The target is a DUF2004 domain-containing protein from Acinetobacter: MNKELSARAVLQQAAINSTHPFHNAILEFIQHHLDEIETSYWQKYFHTAQPSLIQVVEKLEFKSNTLPDDELDIEEMTYYENHLDFSLPDEISQYVICVVFEEDSIIDVCMES

The starting design is a 64-residue minibinder: QKIKLTSLAKRVEEYKKFKKMLRSLKKIEDKELQKEVYEELIEEFKGSGNLKFFIRLAEKYLKQ

Backbone model:
Amino acid sequence: MNKELSARAVLQQAAINSTHPFHNAILEFIQHHLDEIETSYWQKYFHTAQPSLIQVVEKLEFKSNTLPDDELDIEEMTYYENHLDFSLPDEISQYVICVVFEEDSIIDVCMES
Amino acid sequence: QKIKLTSLAKRVEEYKKFKKMLRSLKKIEDKELQKEVYEELIEEFKGSGNLKFFIRLAEKYLKQ
């Protein structure tokens, strides 16, 4: 299963549907950043001063990680593989949206730093 | 050369730390003391995004 593609699909569904269980996590993430980042960033990457939730979600970048495998036991590796972090373009923010899996199911979306 | 940990890397390191402390906790034979140390352990992580996961993990581990 491609967890990145599944996570992106759920984030997109949550962005367009205000009753989706994860809608508010996306809203909180975006509102936080609209308050903190200058308008020129939004114009440069999103061609608007006020991007919609779906516009932002579509431009999120999946964060790879570099932890050596020999430092993680199987439980820790499972934790690592089940938490997928997405960030705004150009490393503008230390905050990420984290999509949390349990086996093949997405069970949570939250903002982390 | 500095290596800045990603958010995920920090959360994994926190999980490793918690697991070590949990193993030490299980070795305590006095159940009243064990409970006191458990409460202190959980308090250490009260601000963590991992807190809910850690509580569930500890409950499972200590029942064994």

Every structure and outcome here is a computer prediction, with no laboratory measurement behind it.

True or false: Lys16→Pro would boost the binder's predicted affinity for the target? False; predicted affinity falls sharply. In the binder's first helix, Lys16 hydrogen-bonds to the backbone of the target's Glu71 and rests against Glu76. With proline, no reliable complex emerges. Proline cannot donate that bond and tends to disrupt the middle of a helix, so both contact and shape probably suffer. The starting design remains the template, the best so far and the basis for the next trial.

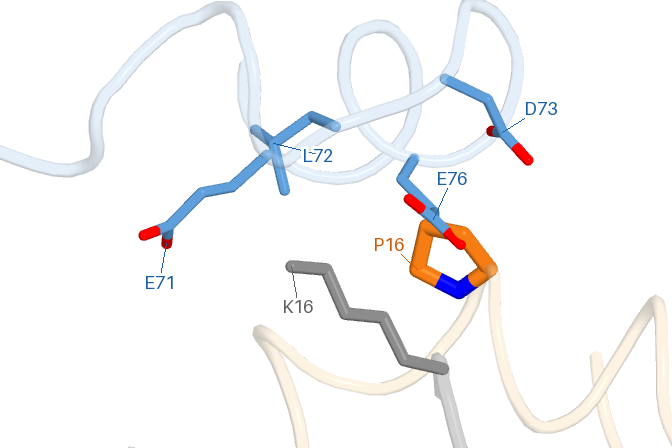
Lys16→Pro overlaid on the template's pose near Glu71, Leu72, Asp73 and Glu76, with the old side chain gray, the new one orange and target residues blue. Dashes in these pictures mark polar contacts in a single prediction; only those that persist from model to model count as bonds in the text.

Does Leu57→Phe cost us anything in predicted binding? No, it gains binding in the model. Leu57, in the binder's third helix, has no consistent contact with the target, whereas phenylalanine reaches the target's Glu75. A glutamate has a nonpolar stretch below its charged tip, and the larger ring plausibly covers some of it. Phe57 enters the template.

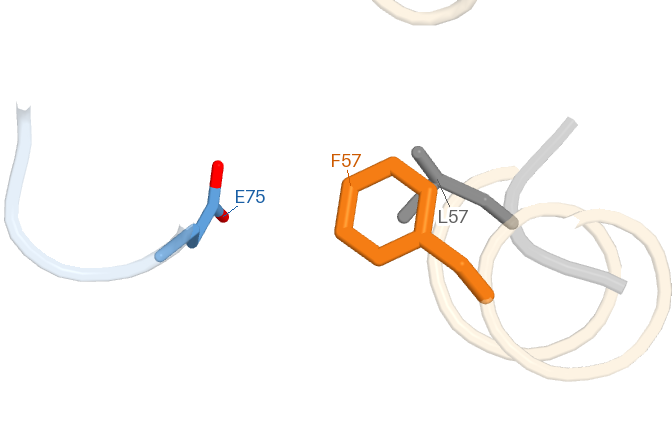
Leu57→Phe beside the target's Glu75.

What verdict would you give Phe53→Val? Unfavourable; predicted binding goes down. Phe53, also in the third helix, lies against the target's Tyr79, and valine still touches it. A short, branched side chain probably covers the tyrosine less fully than a ring does, and valine is also less suited to a helix. The template keeps Phe53.

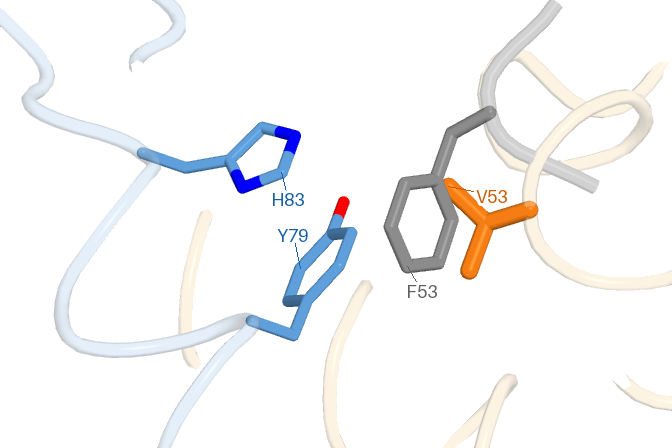
Phe53→Val with the target's Tyr79 and His83.

True or false: Val12→Ala + Tyr15→Phe + Lys52→Arg would raise computed affinity? False; it drops steeply. In the template's first helix, Val12 touches the target's Tyr79, and Tyr15 lies across Glu75, Glu76 and Tyr79. The binder's Lys52, in the third helix, makes no lasting contact. The variant cannot be placed on the target with confidence. Shrinking Val12 may remove useful packing, but this trial cannot separate the three edits, and none is kept.

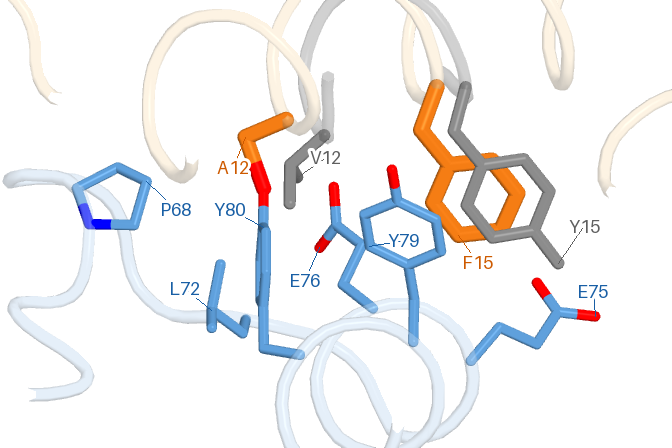
Tyr15→Phe and Val12→Ala near the target's Glu75, Glu76, Tyr79 and Tyr80.

Is there a predicted cost to Lys35→Gln? No cost; modelled binding holds about level. Position 35 is in the binder's second helix, and neither side chain engages the target, which likely explains the indifference. Elsewhere, the binder's Glu13 comes close to the similarly charged Asp70 of the target, with no evident penalty. The template is unchanged.

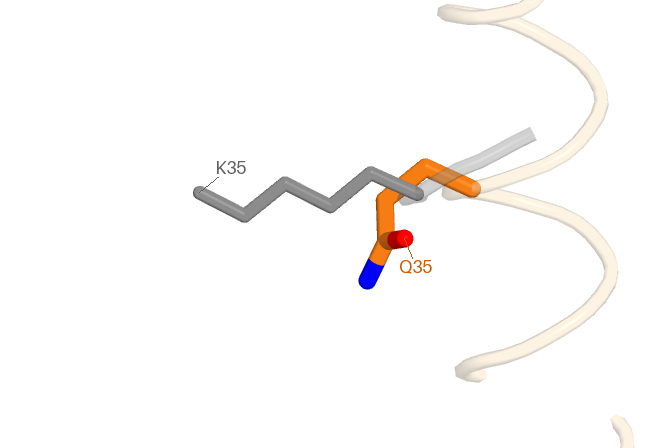
Lys35→Gln, with no target residue close enough to be drawn.

How would you judge Arg11→Ala? Strongly unfavourable; predicted binding goes far down. From the first helix, Arg11 runs along the target's Tyr79 and Glu112 and forms a salt bridge with Asp85. Alanine has neither the reach nor the charge for this, and the prediction no longer settles on a trustworthy pose. The arginine appears to anchor the binder to the target's acidic strand residues, and it stays.

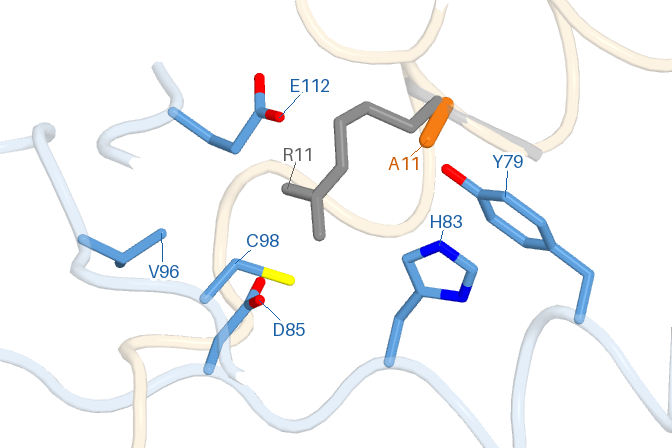
Arg11→Ala overlaid on the template's pose near the target's Tyr79, His83, Asp85 and Glu112.

True or false: Tyr15→Phe + Gly49→Ser would strengthen predicted binding? True, predicted affinity goes up. Phe15 keeps the tyrosine's packing against the target's Glu75, Glu76 and Tyr79, so those contacts do not need the hydroxyl. In a binder loop, Gly49 only grazes the target's Glu112, while serine hydrogen-bonds to it. That bond is a plausible source of the gain, though neither edit is tested alone. The result also suggests that the earlier collapse with Phe15 involved its companion edits. Phe15 and Ser49 both join the template.

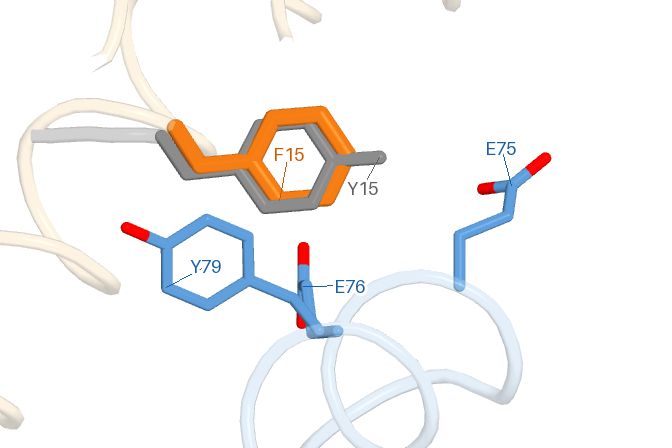
Tyr15→Phe against the target's Glu75, Glu76 and Tyr79.

Do we give up any modelled binding with Ser7→Ala + Phe15→Tyr? Yes, predicted binding weakens. Ser7, early in the first helix, hydrogen-bonds to the backbone of the target's Ser113. Alanine loses this bond and merely brushes Asp85, Val96 and Ser113. Restoring tyrosine at binder position 15 leaves the ring's partners as they were. The loss could come from trading a bond for loose contact, from putting a polar hydroxyl back into the interface, or from both. Neither edit is carried forward.

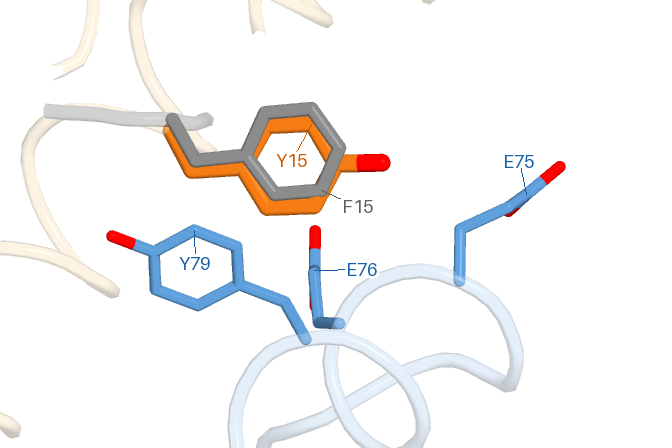
Phe15→Tyr against the target's Glu75, Glu76 and Tyr79.

What is your verdict on Glu13→Ser? Neutral; predicted binding is essentially flat. Glu13, in the first helix, sits near the target's Asp70, and like charges repel. Serine removes that pairing without making a steady contact of its own, while the binder's Lys16 picks up a salt bridge to the target's Glu76. The repulsion may be mild because water screens it. The template retains Glu13.

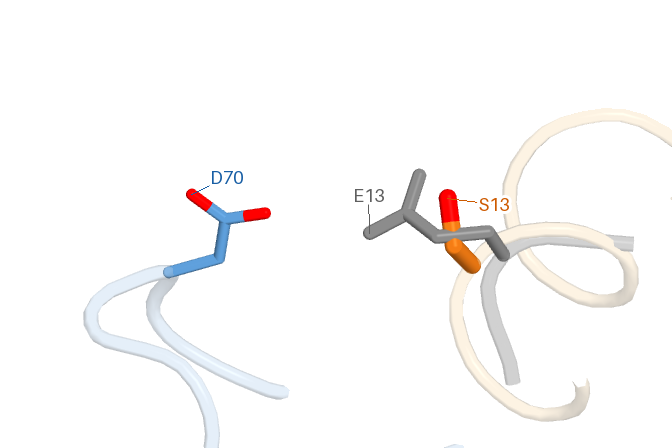
Glu13→Ser near the target's Asp70.

True or false: Phe15→Ile + Lys19→Met + Arg56→Met would improve expected affinity? False; expected affinity plunges. In the template's first helix, Phe15 covers the target's Glu75, Glu76 and Tyr79, and Lys19 forms salt bridges with Asp73, Glu75 and Glu76. Arg56, in the third helix, hardly reaches the target's Ile107. The variant has no dependable pose. Losing a flat ring and losing a positive charge beside an acidic cluster are both plausible causes, but the blame cannot be divided. The template stands.

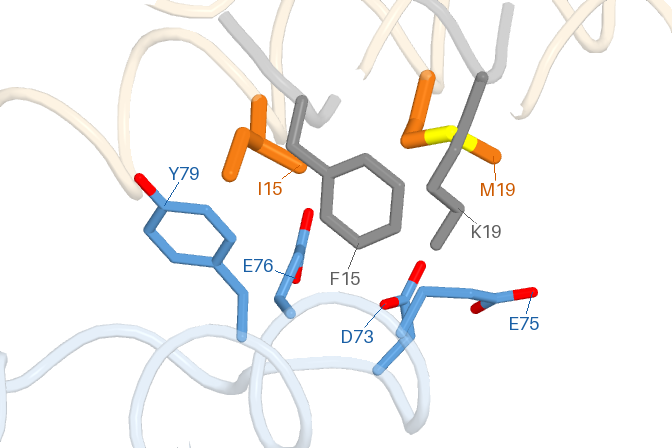
Phe15→Ile and Lys19→Met near the target's Asp73, Glu75, Glu76 and Tyr79.

Does Lys63→Ser cost anything in computed binding? No, it holds roughly steady. At the far end of the binder's third helix, neither lysine nor serine makes regular contact with the target. Even against an acidic surface, a positive charge seems to matter little when it has no partner within reach. The edit is not adopted.

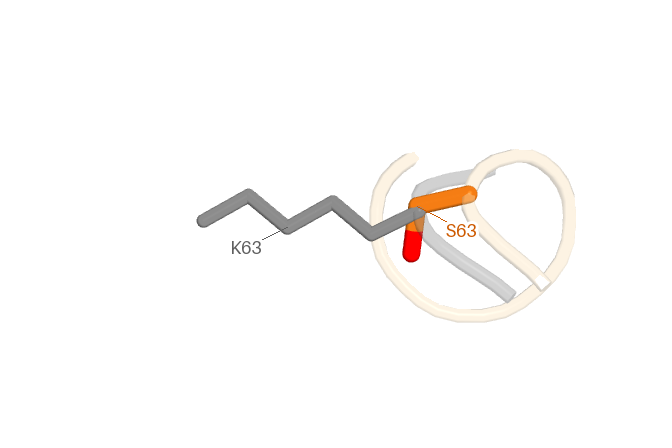
Lys63→Ser, with no target residue near enough to show.

What verdict does Arg11→Leu deserve? Very unfavourable; modelled binding falls a long way. In this template, Arg11 packs against the target's Tyr79 and Glu112 and pairs its charge with both Asp85 and Glu112. Leucine offers more nonpolar bulk than alanine, yet it too leaves the complex without a credible arrangement. Together, these substitutions suggest that the site needs a long, positively charged side chain. Arg11 remains.

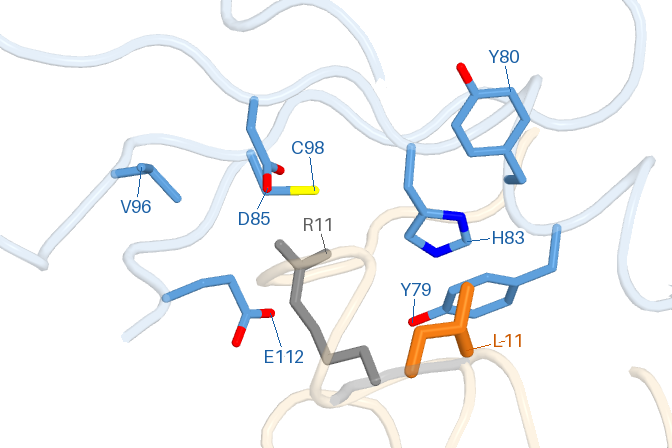
Arg11→Leu overlaid on the template's pose near the target's Tyr79, His83, Asp85 and Glu112.

True or false: Leu8→Ala + Asn50→Gln + Arg56→Ala would lift predicted affinity? False; it stays about level. In the first helix, Ala8 still meets the target's Tyr80, as leucine does, while Ala56 gives up the arginine's faint contact with Ile107. In the loop, the longer Gln50 keeps Asn50's packing on the target's Tyr79 but trades the hydrogen bond to it for bonds to His83 and Glu112, also leaning on His83.

Nearby, the binder's Arg11 shifts its packing from the target's Glu112 to His83, and the binder's Phe54 gains contact with Tyr79 as Val12 loses it. These exchanges may simply cancel out. The template does not change.

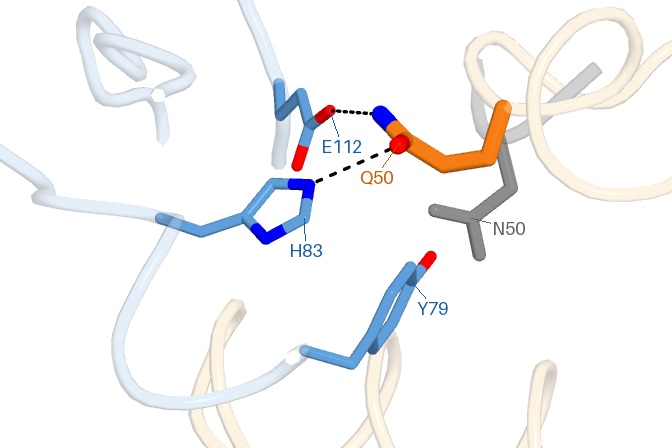
Asn50→Gln among the target's Tyr79, His83 and Glu112.

Would Ser7→Pro + Leu8→Ala + Arg56→Ala sacrifice any predicted binding? No, the model shows a gain. Pro7 replaces the serine's hydrogen bond with packing against the target's Val96 and Ser113. Proline is well tolerated in a helix's opening turn, and its ring may fill this spot better than alanine does. Ala8 again touches the target's Tyr80, and Ala56 is clear of the target. Elsewhere, the binder's Arg11 packs against and Asn50 hydrogen-bonds to the target's His83, and Lys16 forms a salt bridge with Glu76, although Val12 slips off Tyr79.

The preceding trial shares both alanine edits, which points toward proline as a contributor. It also changes Asn50, however, so the comparison does not isolate Pro7. All three edits pass into the template.

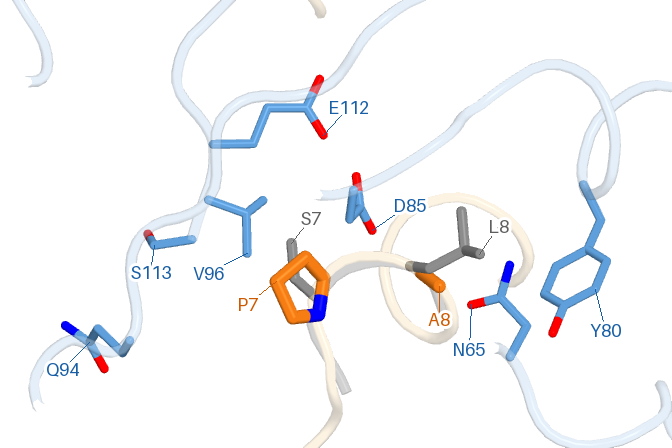
Ser7→Pro and Leu8→Ala near the target's Tyr80, Val96 and Ser113.

How would you rate Lys16→Arg? Strongly unfavourable; computed binding drops greatly. Arginine preserves the lysine's hydrogen bond to the backbone of the target's Glu71, along with its packing and salt bridge at Glu76, and even adds a salt bridge to Asp70. These contacts do not explain the loss. Positive charge alone is evidently not enough at this position, and the template keeps Lys16.

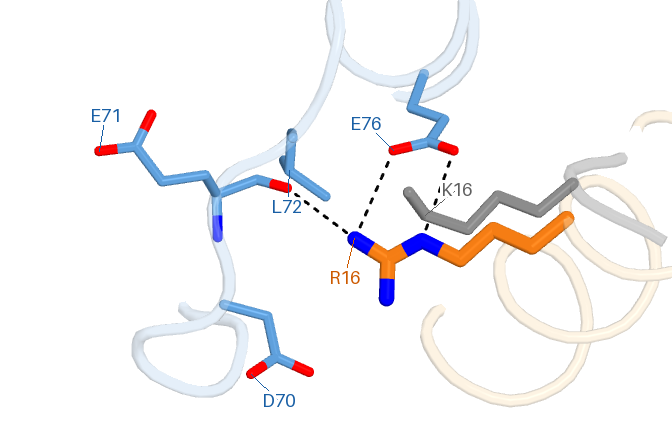
Lys16→Arg with the target's Asp70, Glu71, Leu72 and Glu76.

True or false: Phe54→Tyr would boost modelled affinity? False; modelled affinity goes down. Phe54, in the third helix, sits against the target's Tyr79. Tyrosine keeps that contact and adds a hydrogen bond, so the contacts alone do not account for the decline. Perhaps the new bond fails to repay the cost of taking a hydroxyl out of water. Phe54 stays.

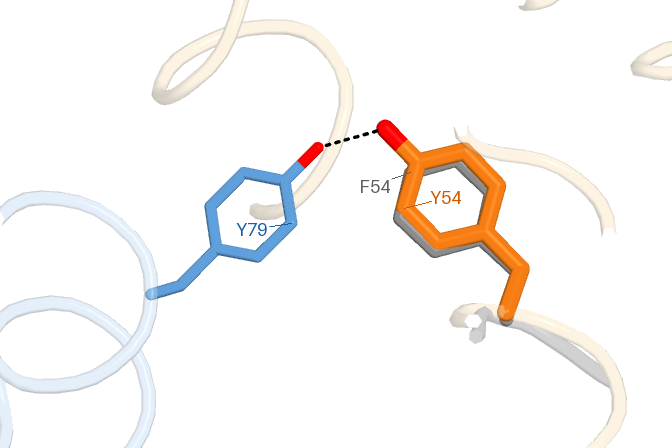
Phe54→Tyr beside the target's Tyr79.

The best design overall carries Ser7→Pro + Leu8→Ala + Tyr15→Phe + Gly49→Ser + Arg56→Ala + Leu57→Phe. It has a confidently modelled interface and is predicted to bind far better than the starting design.

Its sequence is: QKIKLTPAAKRVEEFKKFKKMLRSLKKIEDKELQKEVYEELIEEFKGSSNLKFFIAFAEKYLKQ

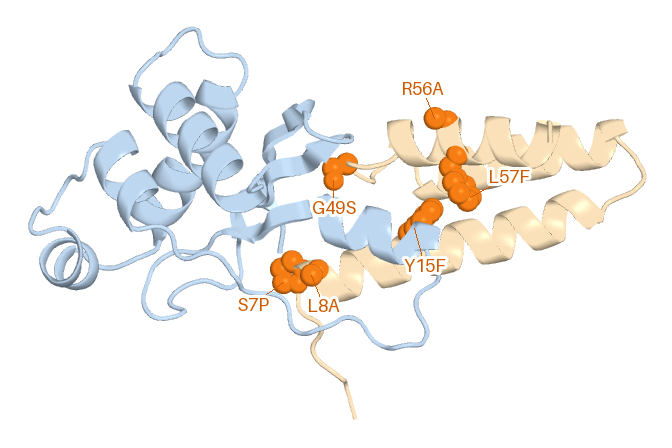
The whole final complex, with the target pale blue, the binder pale orange and the side chains that differ from the start as orange spheres.

Against this target, the predictions favor aromatic packing flanked by well-placed positive charges. Phenylalanines at binder positions 15, 53, 54 and 57 cover the target's helical Glu75, Glu76 and Tyr79. On one side, the binder's Arg11 pairs with the target's Asp85 and Glu112. On the other, Lys16 engages Glu76 and the Glu71 backbone, while Lys19 meets Asp73, Glu75 and Glu76. Small polar residues suit the binder's loop, with Ser49 bonding to the target's Glu112 and Asn50 to Tyr79 and His83. Compact nonpolar residues complete the interface, with Pro7 on the target's Val96 and Ser113, and Ala8 and Val12 on Tyr80. The support for positions 7, 8, 12, 15, 19 and 49 comes from combined edits, so it is less certain.

The predictions disfavor a short or nonpolar replacement for Arg11, proline or arginine at binder position 16, valine at 53 and tyrosine at 54. Removing charges at binder positions 13, 35 and 63 offers little, and an added salt bridge or hydrogen bond is no guarantee of better predicted binding.